# A nanobody against a Shewanella Fis family transcriptional regulator

The starting design was a 123-residue nanobody, modelled against a helix and a neighbouring strand of a Fis family transcriptional regulator from Shewanella.

Target sequence: MRKSDKKIENTIRMVLTEVCERLKGEVVGFEWLTHKVNFNNVNQTLTITFMFDSFASLRSAKAALKTDEMAKEAANALAKQNIHLKNFVKQCHFDTDERNG

Starting design: EVQLLESGGGEVQPGGSLRLSCAASGFTVGSKLMSWYRQAPGKQREWVSTIQSDGLTLYAESVKGRFTISRDNAKNTLYLQMSSLRAEDTAVYYCATRRDKDSDQVGRPPDYWGQGTLVTVKP

Numbering is sequential along each chain and follows no antibody scheme. Along the target helix, the binder's CDR2 placed Q52 and D54 at R13, L56 at N10, and L58 at M14 and T17, while framework W47 covered T17 and E21. CDR3 followed the target strand, its D104 and V106 pairing backbone to backbone with H35 and L33, and its Q105 and R108 resting against W32.

All structures and outcomes were computed rather than measured, with each substitution judged from its predicted interface.

## 1. V106I

Binder V106 touched target T17, C20 and L33, between helix and strand. With isoleucine, the modelled interaction got stronger, and this became the working design. I106 kept the L33 backbone bond and traded C20 for R13 and L16, although the binder lost its D54 salt bridge and D104 backbone bond. A better fit between helix and strand may have compensated.

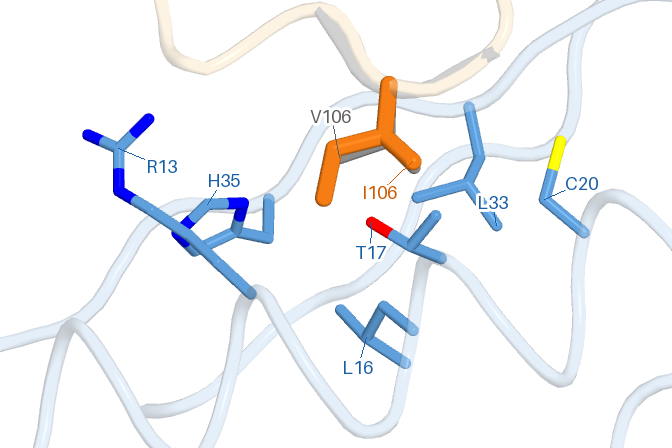
V106I beside target R13, L16, T17 and L33, with the old side chain gray, the new one orange and target residues blue. Each close-up shows one of several predicted models, with close polar atoms joined by dashes; the description keeps to bonds found in a majority of the models.

## 2. D104W

Binder D104 now only grazed target R13 and L33 through H35. Tryptophan left the prediction about level and was not kept. It leaned on target T34 without restoring backbone pairing, suggesting that bulk alone offered little here.

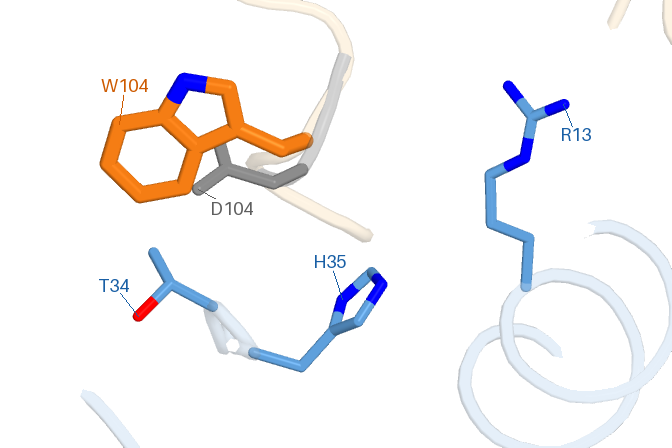
D104W with target R13, T34 and H35.

## 3. G107N

The backbone of binder G107 hydrogen-bonded to target K24. Asparagine came out behind in the prediction, so glycine stayed. N107 bonded to target T17 and touched C20, apparently a poor exchange for the original arrangement.

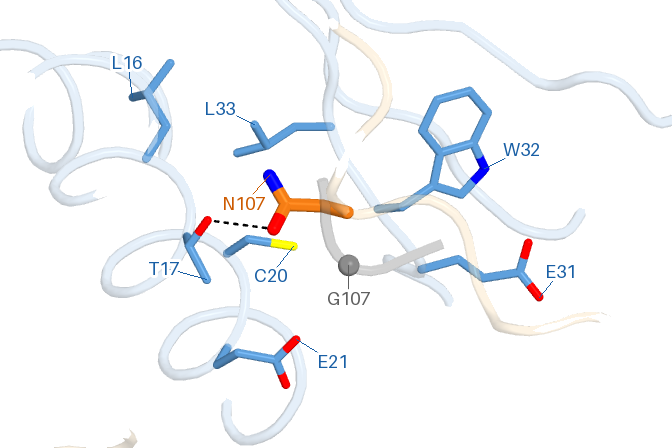
G107N among target T17, C20, E21 and L33.

## 4. L56H

In CDR2, L56 lay against target N10 and R13. Histidine was predicted to weaken binding and was dropped. It retained only N10, and its polar ring may have suited this helix surface less well than leucine did.

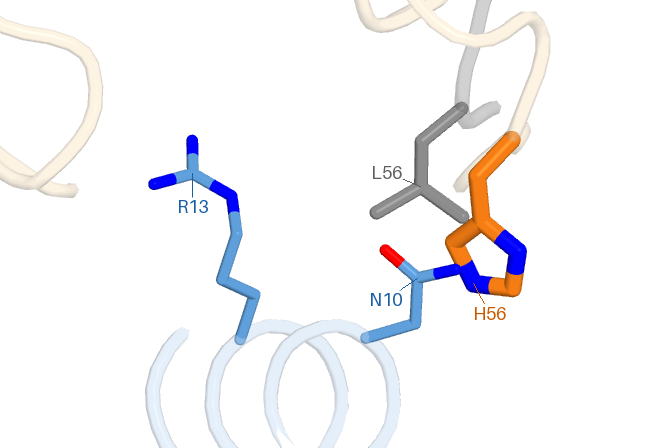
L56H beside target N10 and R13.

## 5. I106T

Binder I106 contacted target R13, L16, T17 and L33. Threonine made little predicted difference, and isoleucine remained. T106 made the same contacts as the original valine, and the binder's D54 salt bridge and D104 backbone bond returned. These contacts do not explain why threonine matched isoleucine when valine had not.

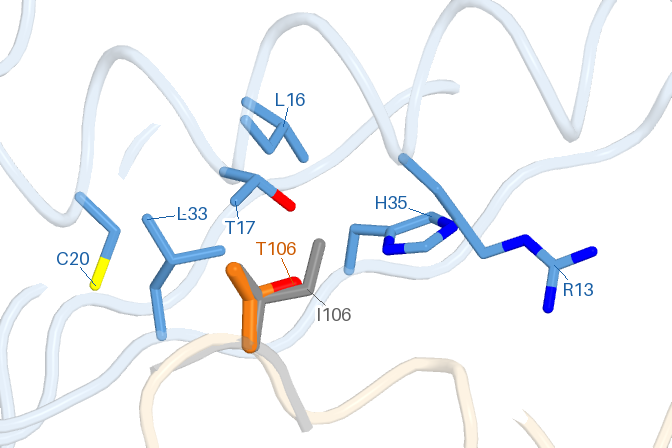
I106T among target L16, T17, C20 and L33.

## 6. R108W

In CDR3, R108 rested against target W32. The tryptophan variant was a poorer predicted binder and was set aside. W108 still touched W32, so the cost may have come from removing a positive charge near that aromatic ring and the target's acidic D97.

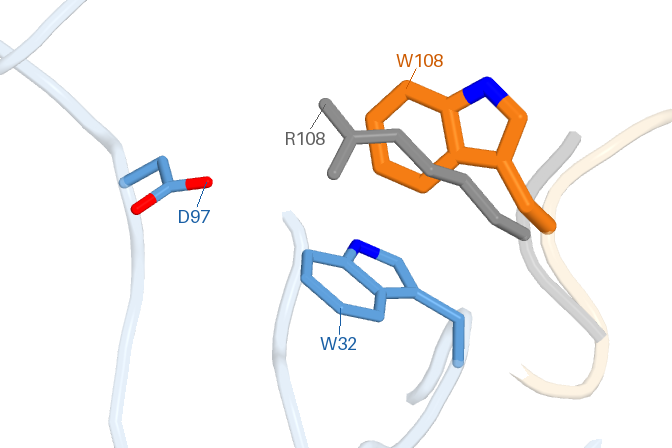
R108W with target W32 and D97.

## 7. L56Y

Tyrosine replaced binder L56, which spanned target N10 and R13. The modelled interaction held about steady, and leucine was retained. Like histidine, Y56 kept only N10, but binder D104 regained hydrogen bonds to target H35. Those bonds, or tyrosine's larger nonpolar surface, may account for the difference.

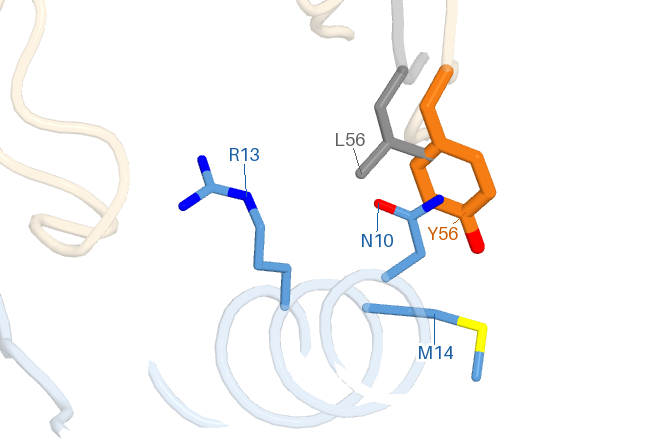
L56Y near target N10, R13 and M14.

## 8. R108D

Aspartate reversed the charge of binder R108, next to target W32. This variant came out far behind in the prediction and was discarded. Its placement on the target was too uncertain to read contacts from, though repulsion from target D97 is a plausible cause.

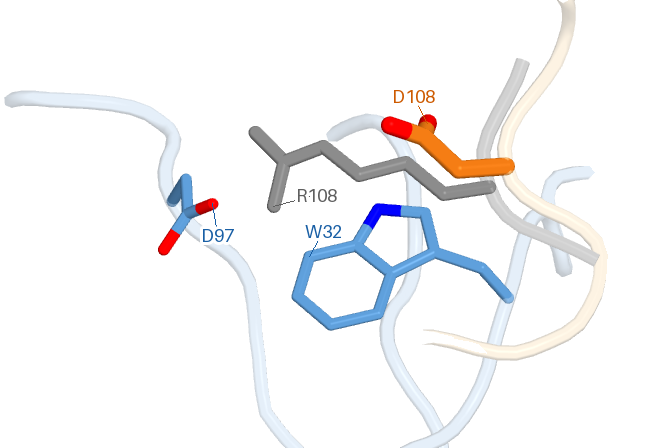
R108D with target W32 and D97.

## 9. G107Y

Binder G107, with its backbone bond to target K24, received a large aromatic side chain. Predicted binding was about the same, and glycine stayed. The pose shifted: Y107 lay across target L16, T17 and L33 through H35, hydrogen-bonding to H35, while binder Q105 left target W32. Gains and losses in the new pose seem to have cancelled.

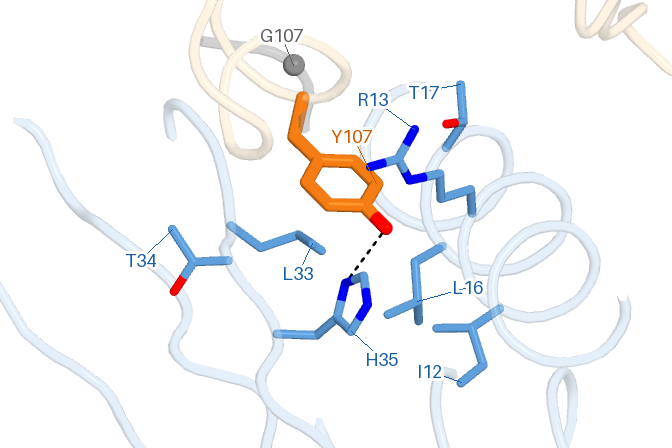
G107Y among target L16, T17, L33, T34 and H35.

## 10. L58E

Binder L58 covered M14 and T17 on the target helix. The modelled interaction got weaker with glutamate, which was not kept. E58 scarcely reached either residue, and binder W47 lost target E21. A charged group probably suited the nonpolar surface around methionine poorly.

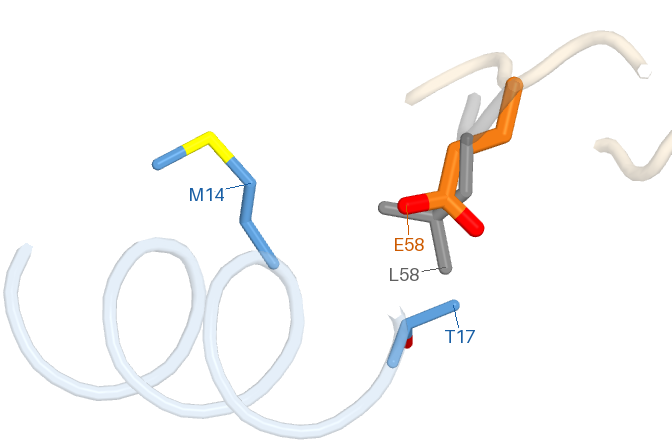
L58E beside target M14 and T17.

## 11. S103Y

In CDR3, S103 made a backbone hydrogen bond to target R13. Tyrosine finished roughly level in the prediction, so serine remained. The ring lay against R13 in place of that bond, and binder D54 regained its salt bridge there, apparently an even trade.

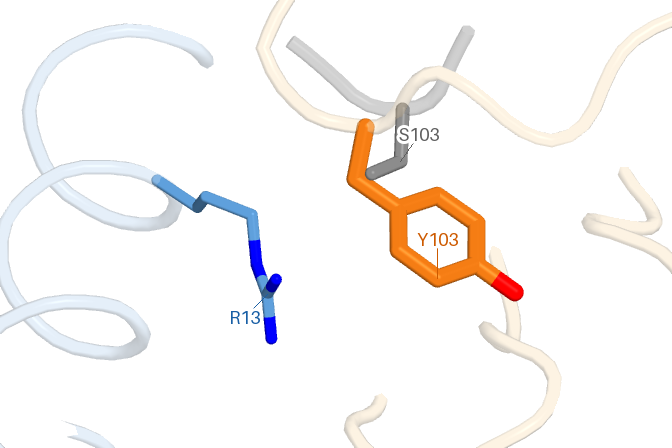
S103Y beside target R13.

## 12. I106Q

Binder I106 sat between target R13, L16 and T17 on the helix and L33 on the strand. Glutamine gave a poorer predicted binder and was dropped. It kept most contacts and even added a hydrogen bond to target H35. Since polar threonine was tolerated, the likelier problem was a flexible side chain lacking the beta branch that favors an extended backbone.

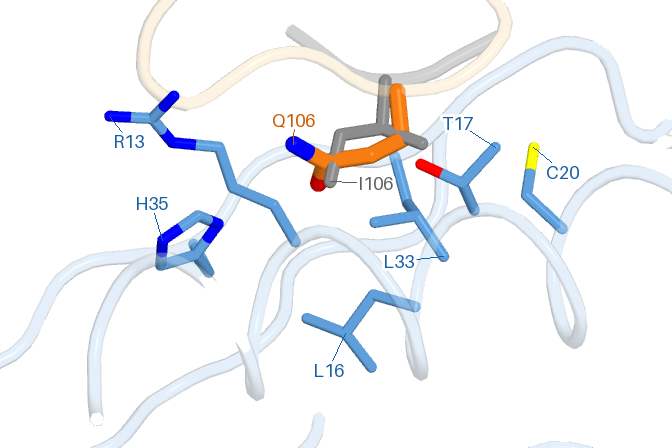
I106Q among target L16, T17, L33 and H35.

## 13. D104T

Binder D104 made only glancing contact with target R13 and the strand. Threonine was predicted to strengthen binding greatly and joined the working design. T104 made backbone hydrogen bonds to target T34 and H35, nestled against H35, and bonded to T34 through its hydroxyl. It probably secured CDR3 along the strand, outweighing the bonds that binder Q52 and S103 lost to target R13.

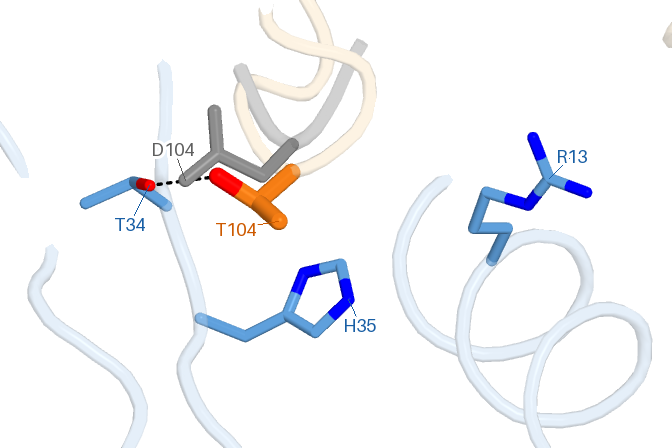
D104T with target R13, T34 and H35.

## 14. R108K

In the updated working design, R108 touched target W32 and formed a salt bridge with D97. Lysine left predicted binding essentially unchanged and was not adopted. It kept W32 without the bridge. Taken with tryptophan and aspartate, this suggests that positive charge mattered more than that particular pairing.

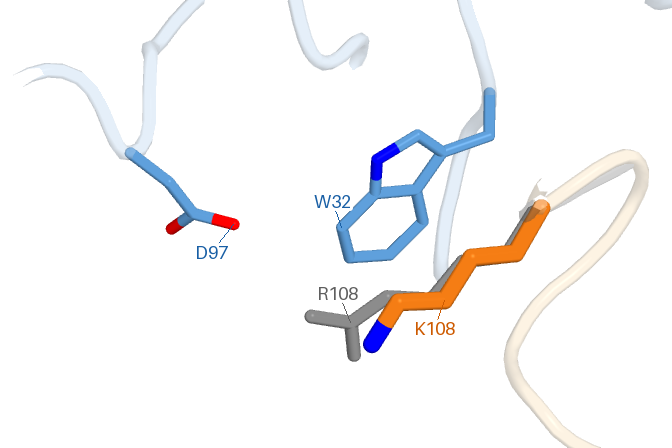
R108K with target W32 and D97.

## 15. T104V

Binder T104 engaged target T34 and H35, and valine replaced its hydroxyl with a methyl group. The modelled interaction got much weaker, so threonine stayed. V104 preserved the backbone bonds and H35 contact but lost the side-chain bond to T34. This points to the hydroxyl as important, although binder R108 also lost its salt bridge.

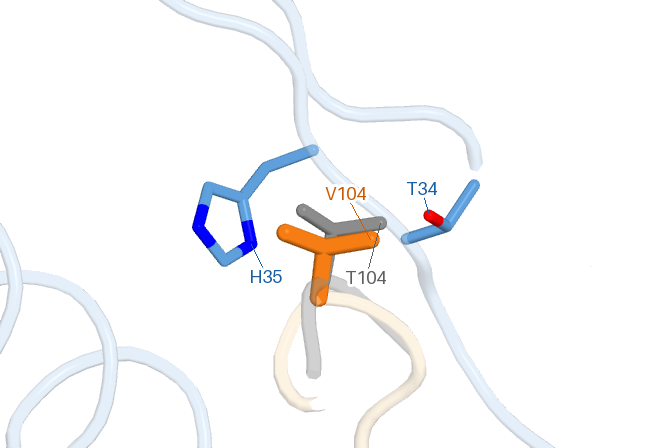
T104V beside target T34 and H35.

## 16. T104G

Glycine removed the side chain that binder T104 presented to target T34 and H35. It made a far poorer predicted binder and was rejected. G104 only skimmed the strand, and even its backbone bonds disappeared. Added flexibility probably compounded the loss of the hydroxyl.

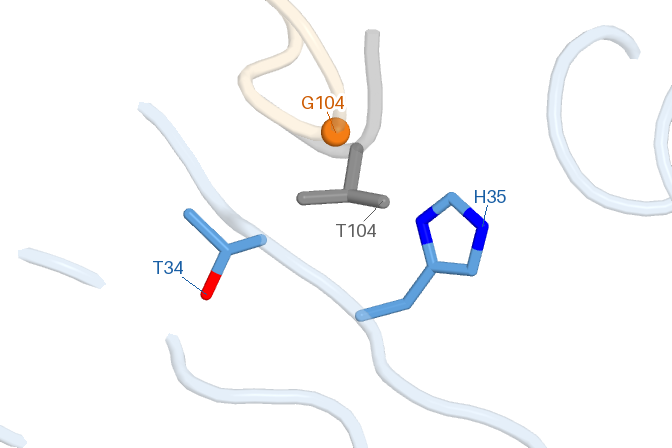
T104G beside target T34 and H35.

## 17. L56T

Binder L56 now reached target M14 as well as N10 and R13. Threonine fell far behind in the prediction, and leucine was kept. T56 merely brushed R13, and binder D54 lost a salt bridge to target K6. The side chain was probably too short and polar to cover this part of the helix.

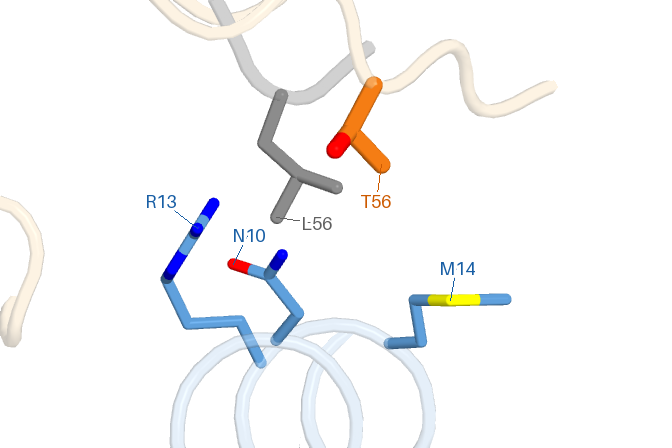
L56T near target N10, R13 and M14.

## 18. S103W

Binder S103 now had only marginal contact with target E9, R13 and H35. Tryptophan was predicted to weaken binding and was left out. It settled against E9 and R13, while binder L56 lost target M14. The ring may have disturbed the neighbouring CDR2 contacts, though the smaller tyrosine had been tolerated in an earlier working design.

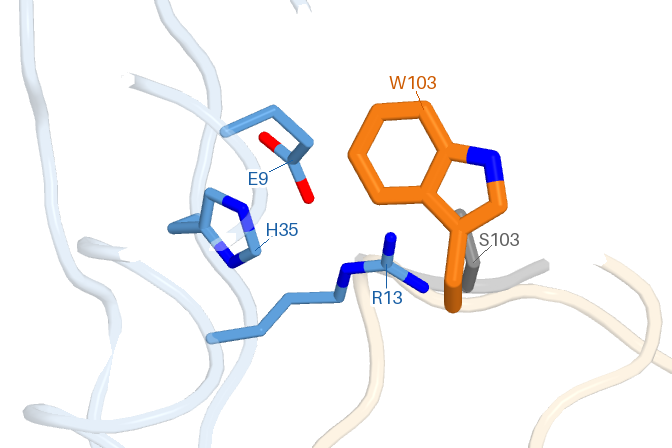
S103W with target E9, R13 and H35.

## 19. Q52Y

In CDR2, Q52 now hardly reached target R13. Tyrosine came out ahead in the prediction and was carried forward. Y52 lay against R13, while binder L58 regained target T17 and binder L56 lost M14. An aromatic face is a favorable partner for arginine, which may explain the gain.

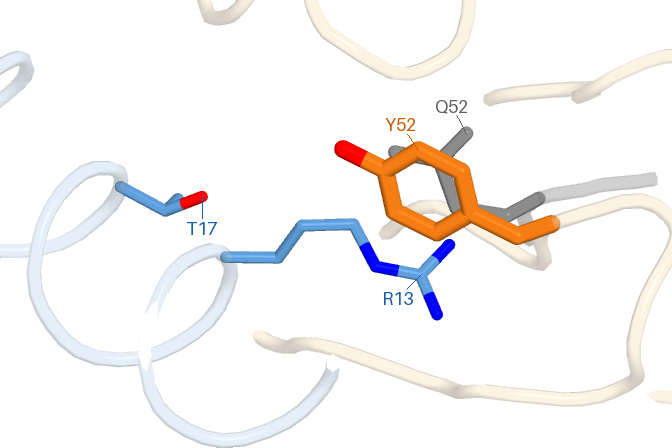
Q52Y beside target R13 and T17.

## The final design and what the target favors

The best design overall was Q52Y+D104T+V106I, a far better predicted binder than the start, with a confidently modelled interface.

Final sequence: EVQLLESGGGEVQPGGSLRLSCAASGFTVGSKLMSWYRQAPGKQREWVSTIYSDGLTLYAESVKGRFTISRDNAKNTLYLQMSSLRAEDTAVYYCATRRDKDSTQIGRPPDYWGQGTLVTVKP

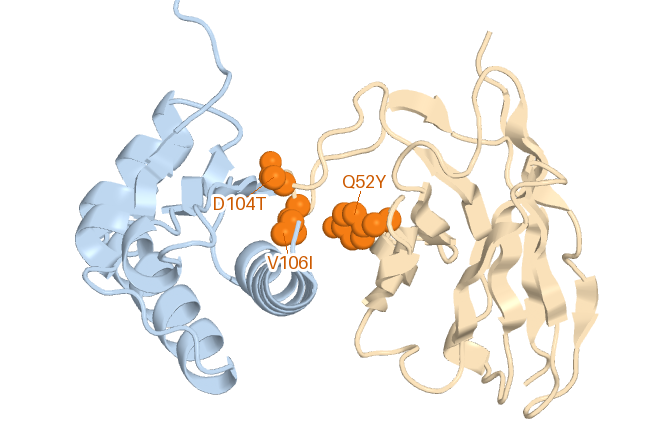
The final complex, with the target pale blue, the binder pale orange and the side chains of Q52Y+D104T+V106I as orange spheres.

Along the target strand, the predictions favor a CDR3 that pairs its backbone with L33 and H35. The clearest preference is threonine at binder position 104, with its hydroxyl reaching target T34. Position 106 suits isoleucine or threonine, and 108 suits arginine or lysine near target W32 and D97. Serine at 103 and glycine at 107 suffice, with tyrosine tolerated at either.

Along the target helix, they favor tyrosine at binder position 52 against target R13, a sizeable, mostly nonpolar side chain at 56, and leucine at 58 over target M14 and T17. Binder W47, D54 and Q105 also sit in the interface but were never varied.

The substitutions most worth avoiding, by prediction, are aspartate at binder position 108, valine or glycine at 104, and threonine at 56. Histidine at 56, glutamate at 58, glutamine at 106, asparagine at 107 and tryptophan at 103 or 108 are also disfavored.